The target is a BlaI/MecI/CopY family transcriptional regulator from Massilistercora timonensis.

Target sequence: MRKLTQKQLEVMKVLWDHNKPMISSEIEKSNPSFNTNTVQTCLRELLKKDYIQVADIVYSGTVLTRSYLPTFTKTEYLEEACNDIMGNGHDSFSLCASLIKEQTNMDDLAELEKMIEKRKLELKHD

Starting nanobody, numbered sequentially along its chain: QVQLQESGGGLVQAGGSLRLSCAASGNVDTRYLTGWYRQAPGKEREFVAAISRRGNAYYADSVKGRFTISRDNAKNTVYLQMNSLKPEDTAVYYCASNGLEYWGQGTQVTVSS

Structure prediction before any mutation:
Amino acid sequence: MRKLTQKQLEVMKVLWDHNKPMISSEIEKSNPSFNTNTVQTCLRELLKKDYIQVADIVYSGTVLTRSYLPTFTKTEYLEEACNDIMGNGHDSFSLCASLIKEQTNMDDLAELEKMIEKRKLELKHD
Amino acid sequence: QVQLQESGGGLVQAGGSLRLSCAASGNVDTRYLTGWYRQAPGKEREFVAAISRRGNAYYADSVKGRFTISRDNAKNTVYLQMNSLKPEDTAVYYCASNGLEYWGQGTQVTVSS
């Protein structure tokens, strides 16, 4: 399992949601609780762990600045965390049921229903 | 000597397609973030696409939906499939790997209207 401190996770969430190379000043502006020192420390540590990498070098004003991309996705992180905690595979059903109960968007529920029906058809061919 | 070598550039009509290749050799490992960048005359180099160690792809907004980046680990090669090409895609295309530590020499892509 990849290990992230709470602040590192908050920085990773910004990078995952941006989904393009992002410089440190953009990261700082995304959350009013971020300060320059915290973001720079997080970026340094995330680079050492290869959880992010430099994706471009661009001007920010007159200064050349590194921009970053994540090396793994939010979904991959969550899968690893769940696999580290969950034992045999029936825990995955309980998680899915809990997440469905929290859905409030009828279009998303309809799309999930379609995915379930498609999967059931695929299993009939086995 | 040359650790990244681009190929596949050329002249193509608008709406056409090209496939660029970036072959890595020596110390370069495309398991690090590897990407494509382009520079048109008189413009700054811009990010085009990148592929992560686990194969997750990222694209600039200007190319999303038209370009596809991929990697063949056995050949240590990264590809950029460019479809629906526009004259504004005209540039020298460079590949870079390992946090921009290694760069190729570039390949010219020219899209005529």

All structures and binding effects here are predictions rather than measurements, and they may be mistaken.

We begin in the binder's CDR3 with Leu100Val, which is predicted to weaken binding. Leucine lies along a target strand, against Val54, Ala55, Asp56 and Ile57. The shorter valine no longer reaches Asp56. It gains a backbone hydrogen bond with Val54, and binder Asn98 gains one to target Gln53, but these apparently cannot make up for the poorer fit.

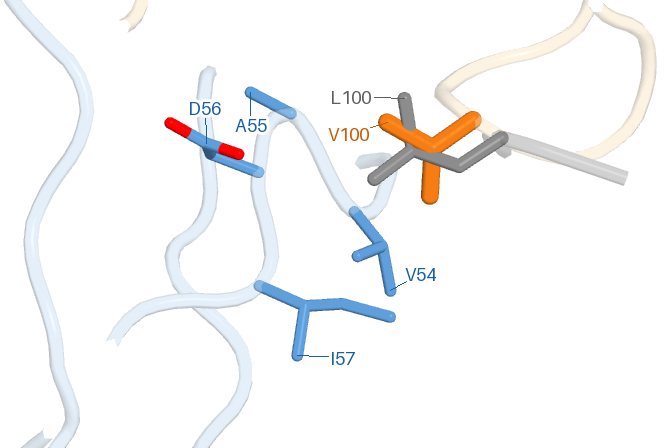
Leu100Val beside target Val54, Ala55, Asp56 and Ile57, with the old side chain in gray, the new one in orange and target residues in blue. Dashes in these pictures mark polar contacts in a single prediction; a bond that most other predictions lack is treated as absent in the text.

The next design pairs Arg54Gln in CDR2 with Leu100Tyr, and the modelled interaction gets much weaker. No reliable bound arrangement emerges. Glutamine cannot make the salt bridge that binder Arg54 has with target Glu76, and tyrosine may be too bulky for leucine's place, but we cannot separate their effects.

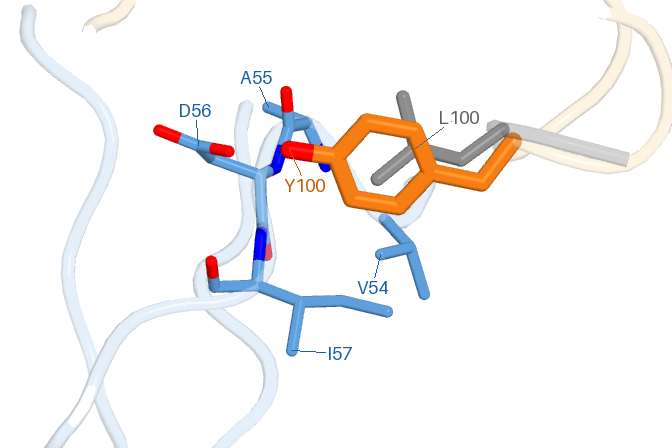
Leu100Tyr laid onto the working design's pose, with target Val54, Ala55, Asp56 and Ile57.

Leu100Ile is predicted to weaken binding. Isoleucine touches the same target residues as leucine, Val54 through Ile57. Elsewhere, binder Asn98 gains a hydrogen bond to target Gln53, and binder Arg54 loses its salt bridge. The local contacts don't explain the result, though isoleucine and valine both branch close to the backbone, a shape that may suit this strand less well.

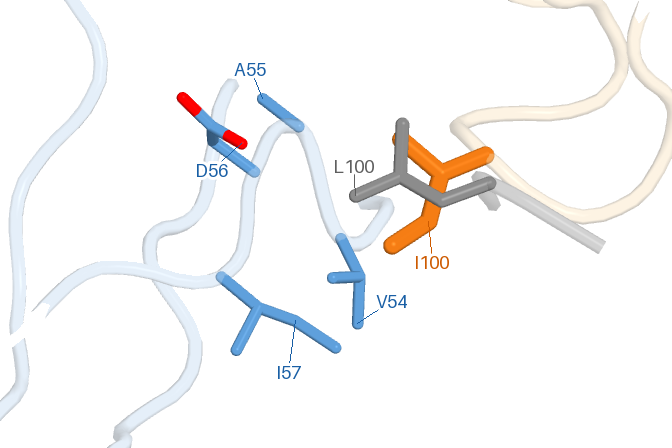
Leu100Ile beside target Val54, Ala55, Asp56 and Ile57.

In CDR1 we try Leu33Pro, and the modelled interaction gets weaker. Leucine rests against target Gln53, Ala55 and Leu69, and its backbone hydrogen-bonds to Gln53. Proline keeps only a touch on Gln53. The binder's CDR2 also rearranges, gaining contacts with target Asp50, Thr71 and Phe72 while losing others with Thr73 and Glu76. Proline's short reach and constrained backbone may both contribute.

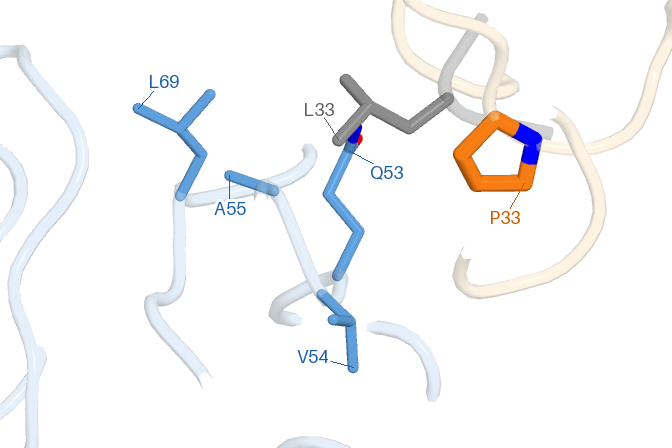
Leu33Pro with target Gln53, Val54, Ala55 and Leu69.

At the same position, Leu33Arg is predicted to weaken binding sharply. The complex can no longer be modelled with confidence. A long, charged side chain is probably a poor replacement for leucine against the nonpolar Ala55 and Leu69 of the target.

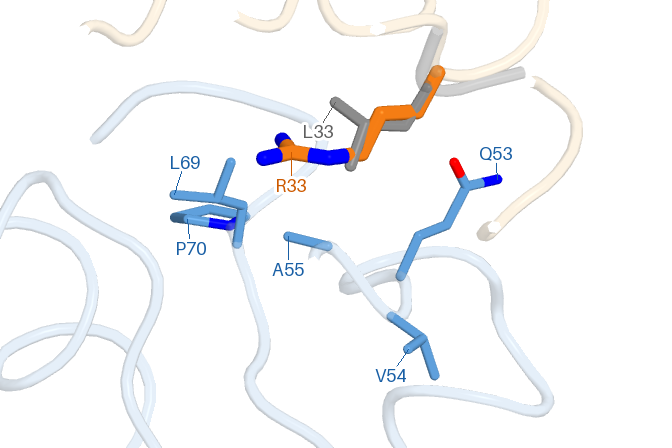
Leu33Arg laid onto the working design's pose, near target Gln53, Ala55 and Leu69.

With Tyr58Lys in CDR2, the modelled interaction gets much weaker, and the binder's placement becomes uncertain. Tyrosine lies against target Asn19, Leu69 and Pro70 and hydrogen-bonds to the Pro70 backbone. Lysine has no broad ring to cover that surface, and it would bring a positive charge near target Lys20. Either could matter.

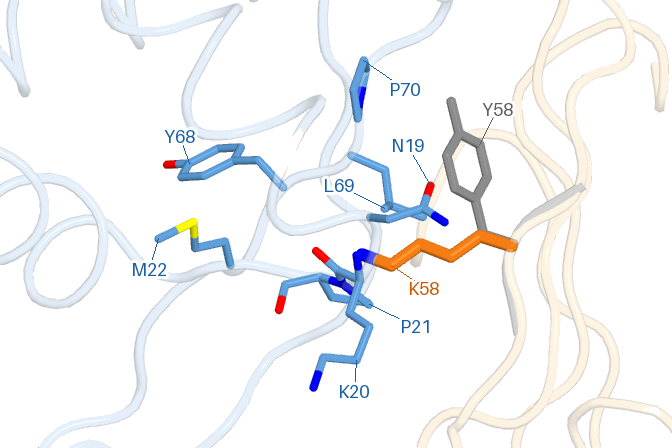
Tyr58Lys laid onto the working design's pose, near target Asn19, Lys20, Leu69 and Pro70.

Next door in the binder, Tyr59Phe leaves predicted binding about the same. Either ring only grazes target Lys20, so the hydroxyl seems dispensable. Binder Leu33 loses contact with target Ala55, and binder Tyr58 loses its hydrogen bond, at little apparent cost. That suggests the ring is the more valuable part of Tyr58. We keep the starting sequence.

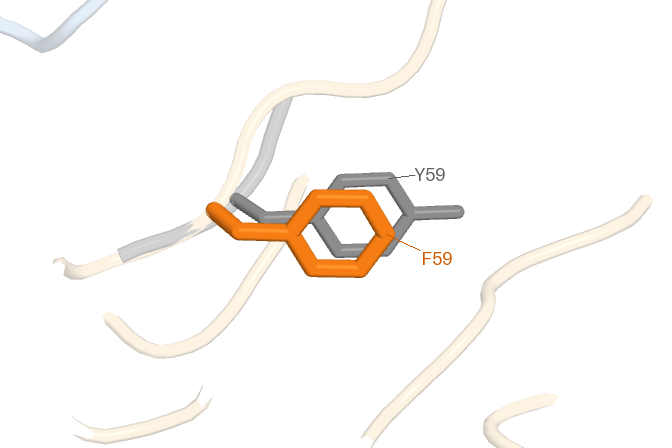
Tyr59Phe, with no target residue close enough to be drawn.

Now consider Arg54His, which also makes little difference to the modelled interaction. Arginine forms a salt bridge with target Glu76, but sits near the like charge of target Arg2. Histidine gives up the bridge, still touches Glu76 and hydrogen-bonds to Arg2. Losing an attraction and relieving a repulsion may roughly cancel. The working design keeps arginine.

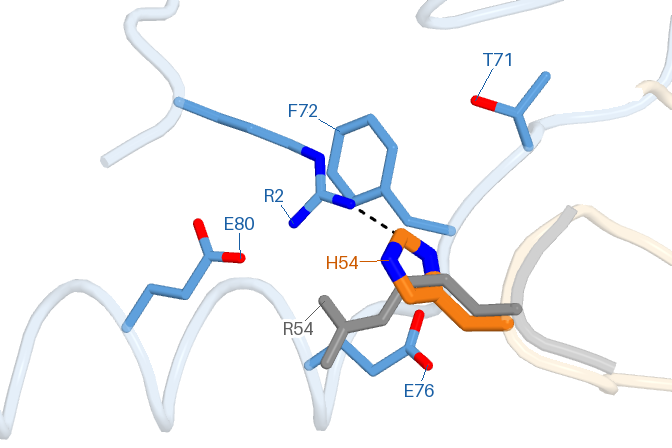
Arg54His with target Arg2, Glu76 and their neighbours.

Ser52Arg, also in CDR2, is predicted to weaken binding. Serine only brushes target Pro70 and Thr71. Arginine lies against Thr71 and Phe72, hydrogen-bonds to the Thr71 backbone and forms a salt bridge with Glu76. Binder Phe47 also gains contacts with target Asp56, while binder Leu33 loses target Ala55. These contacts don't account for the decline, but fitting a large, charged residue here may carry a cost of its own.

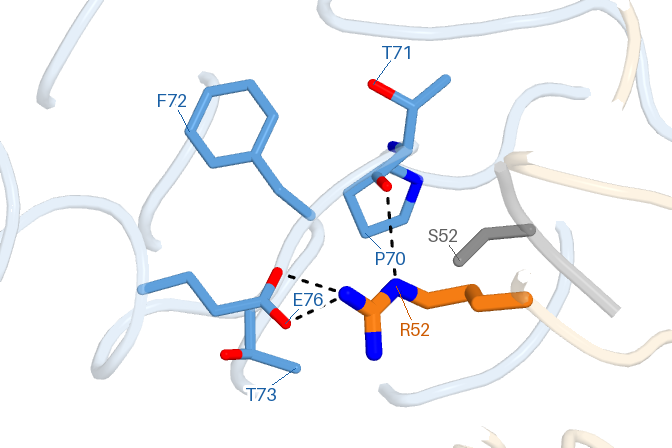
Ser52Arg with target Pro70, Thr71, Phe72, Thr73 and Glu76.

We return to CDR1 with Arg31Ile and Thr34Ile together, and the modelled interaction gets stronger. Neither position contacts the target consistently, before or after, but the residues between them shift. Binder Tyr32 gains target Asp50 and Thr71. Binder Leu33 also gains Thr71, giving up Ala55 and Gln53, hydrogen bond included. The isoleucines may reshape the loop, though we cannot credit either alone. Both enter the working design.

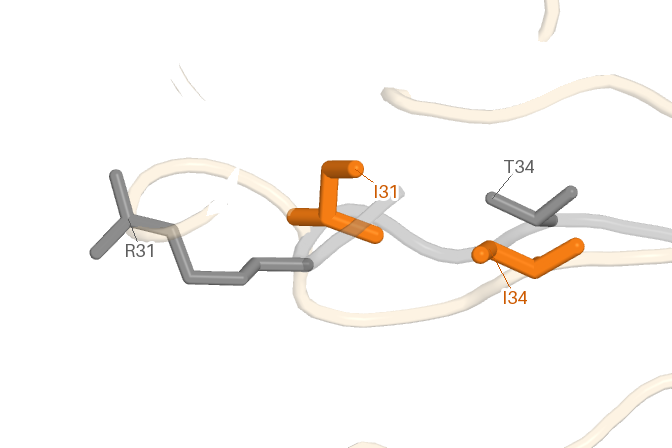
Arg31Ile and Thr34Ile, with no target residue close enough to be drawn.

On this new background, Asn98Ser in CDR3 leaves predicted binding essentially unchanged. Asparagine skims target Gln53, whereas serine sits more closely against it. Hydrogen bonds also appear from binder Tyr32 to target Asp50, and between the backbones of binder Gly99 and target Val54. They bring no clear benefit, perhaps because they replace bonds to water, and Asn98 stays.

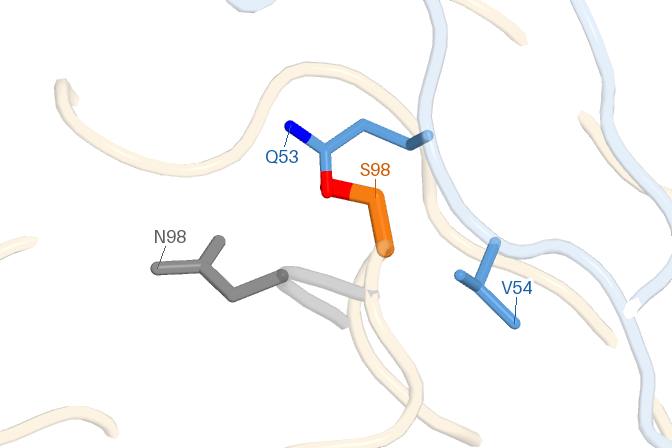
Asn98Ser beside target Gln53 and Val54.

Leu33Lys is predicted to weaken binding greatly, leaving no dependable model of the complex. In the working design, Leu33 rests against target Thr71, with Leu69 nearby. As with arginine, the likely difficulty is placing a charge where a nonpolar side chain meets the target.

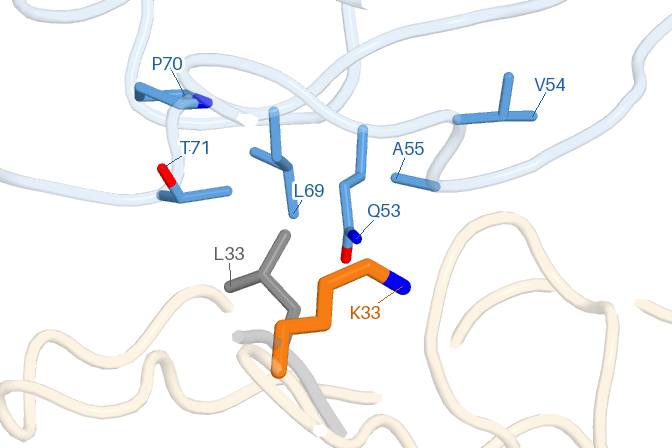
Leu33Lys laid onto the working design's pose, near target Gln53, Leu69 and Thr71.

When we combine Gly99Met with Leu100Glu in CDR3, the modelled interaction gets far weaker and no convincing binding position is found. Glycine lightly touches target Gln53 and Val54, where methionine might crowd the strand. Glutamate would replace leucine's nonpolar contact with a negative charge beside target Asp56. Either substitution could be responsible.

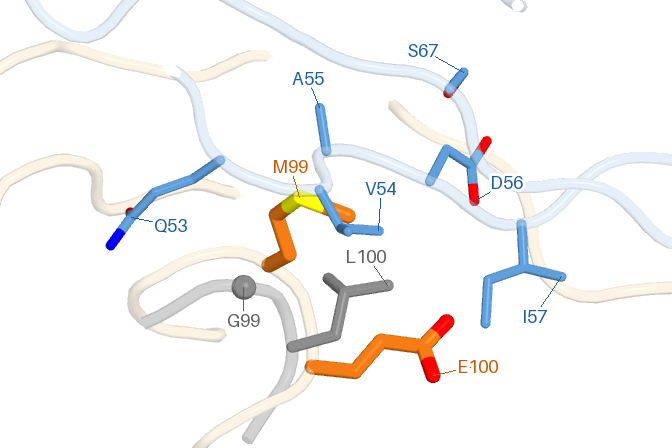
Gly99Met and Leu100Glu laid onto the working design's pose, along target Gln53 to Ile57.

With Leu100Lys, predicted binding weakens sharply, and again the binder cannot be placed reliably. You might expect lysine to pair with target Asp56, but leucine also covers Val54, Ala55 and Ile57. Taken with the other designs here, this suggests that the site favors both leucine's nonpolar character and its particular shape.

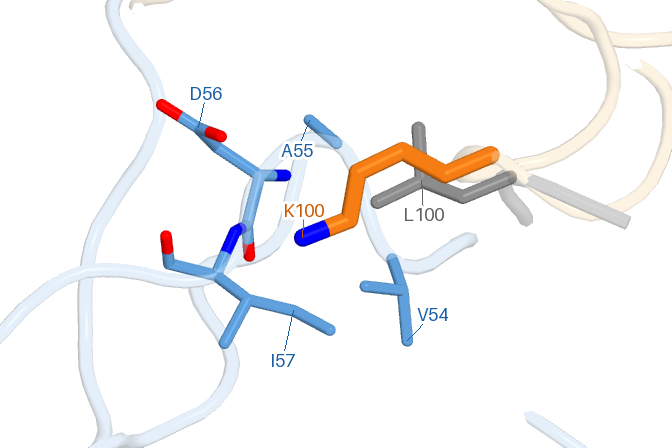
Leu100Lys laid onto the working design's pose, with target Val54, Ala55, Asp56 and Ile57.

Back in CDR1, Leu33Val makes the modelled interaction much weaker, with no trustworthy bound structure. Valine is nonpolar too, so charge cannot be the whole story at this position. It may be too short to replace leucine against target Thr71, or its branching may disturb the loop. Why the earlier proline design suffers less, on a different background, is unclear.

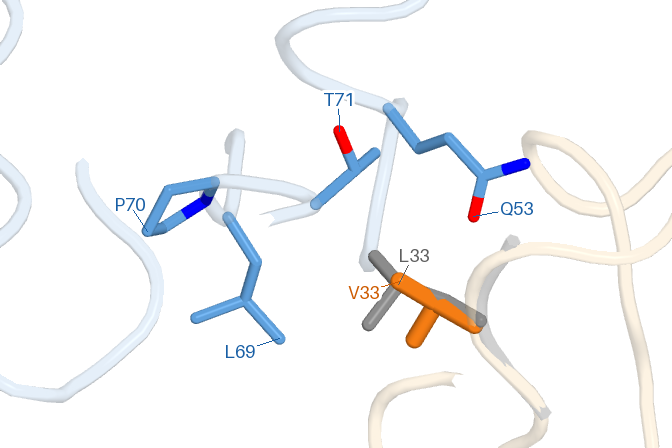
Leu33Val with target Gln53, Leu69, Pro70 and Thr71.

The next design joins Leu33Arg to Asn98Gly, and it is predicted to weaken binding severely. How it would sit on the target is unresolved. It removes leucine from target Thr71 and asparagine from the edge of target Gln53. Leu33Arg alone has a similar effect on the starting design, so it is the likelier cause, and the glycine does not rescue it.

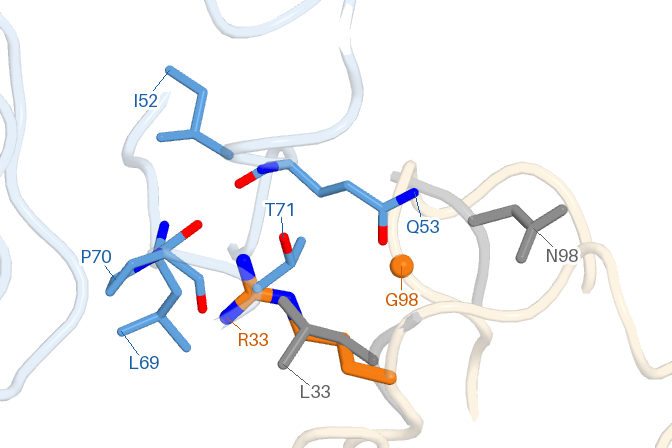
Leu33Arg and Asn98Gly laid onto the working design's pose, near target Gln53, Leu69 and Thr71.

In CDR2, Ser52Thr is predicted to strengthen binding. Serine hardly reaches target Thr71, while threonine, with its extra methyl group, settles against it. Binder Leu33 moves from Thr71 back to target Gln53, and the backbone of binder Gly99 hydrogen-bonds to Gln53. Meanwhile binder Tyr32 loses Gln53, and binder Leu100 loses target Val54. A small, neutral addition seems to fill this space better than arginine does. We carry Thr52 forward.

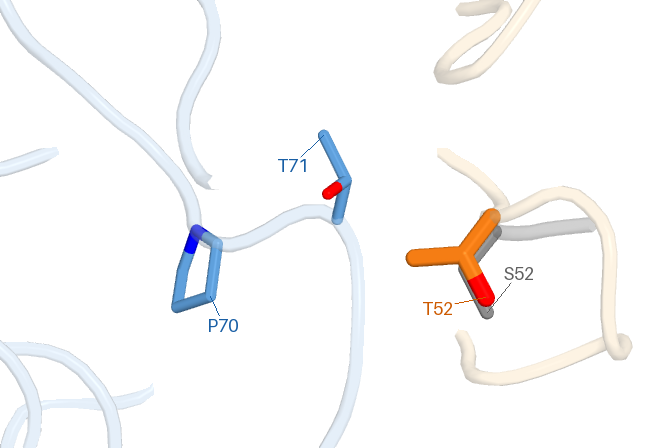
Ser52Thr beside target Pro70 and Thr71.

With Tyr32Leu in CDR1, the modelled interaction gets stronger. Leucine touches target Asp50 and Thr71 just as tyrosine does, and binder Leu100 regains target Val54. The local contacts offer little explanation, but the smaller side chain may let the binder seat more comfortably. Leu32 joins the working design.

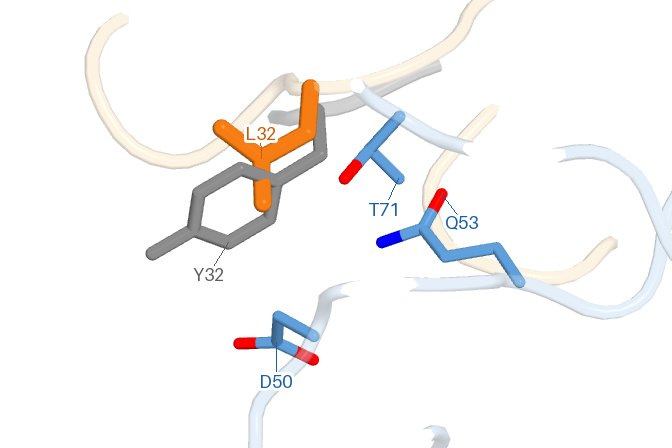
Tyr32Leu with target Asp50, Gln53 and Thr71.

Asn98His in CDR3 leaves predicted binding about where it is. Like asparagine, histidine makes only glancing contact with target Gln53. Together with the serine result, this suggests a tolerant position at the rim of the interface. We keep Asn98.

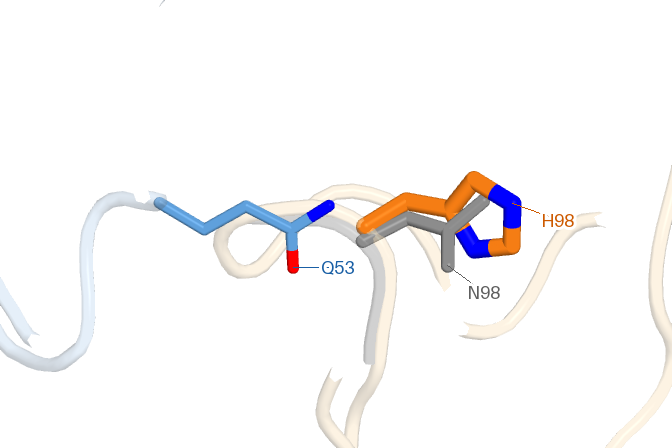
Asn98His beside target Gln53.

The best design overall therefore carries Arg31Ile, Tyr32Leu, Thr34Ile and Ser52Thr. It is predicted to bind far more strongly than the starting nanobody, and its interface is modelled with confidence.

Final sequence: QVQLQESGGGLVQAGGSLRLSCAASGNVDTILLIGWYRQAPGKEREFVAAITRRGNAYYADSVKGRFTISRDNAKNTVYLQMNSLKPEDTAVYYCASNGLEYWGQGTQVTVSS

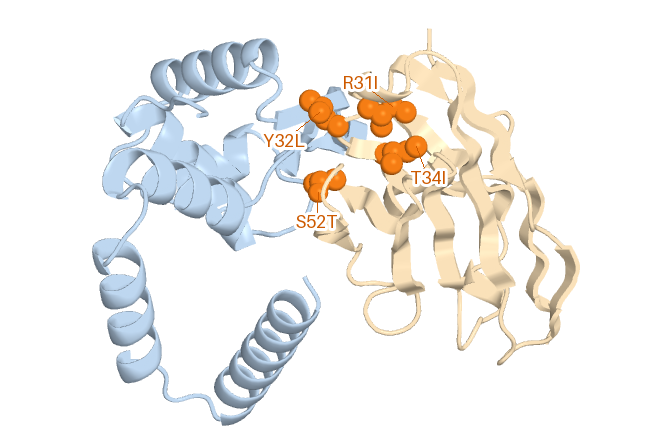
The whole final complex, with the target in pale blue, the binder in pale orange and side chains that differ from the start as orange spheres.

So what does this target want from a binder? The predictions favor close, largely nonpolar cover of its strand from Gln53 to Ile57 and of the stretch from Leu69 to Thr71. On the binder, that means leucine at 100 along the strand, leucine at 33 against target Gln53 and Leu69, and a ring like Tyr58 over target Asn19, Leu69 and Pro70. Around target Thr71, they favor a compact threonine at binder position 52 and leucine at 32, with the flanking isoleucines at 31 and 34 kept as a pair.

The binder's framework contributes too, although these designs never vary it. Tyr37 and Phe47 hydrogen-bond to the target strand at Ala55 and Asp56, Glu44 lies against target Tyr59, and Asp61 forms a salt bridge with target Lys20. At the edge, binder Arg54 now touches target Glu76 and pairs with Glu79, though histidine does about as well on the starting design. Binder positions 59 and 98 also accept some change.

The predictions argue against positive charge at binder positions 33, 52, 58 and 100, against valine or proline at 33, and against even valine or isoleucine at 100. They favor a well-fitting side chain over one that merely adds hydrogen bonds or salt bridges.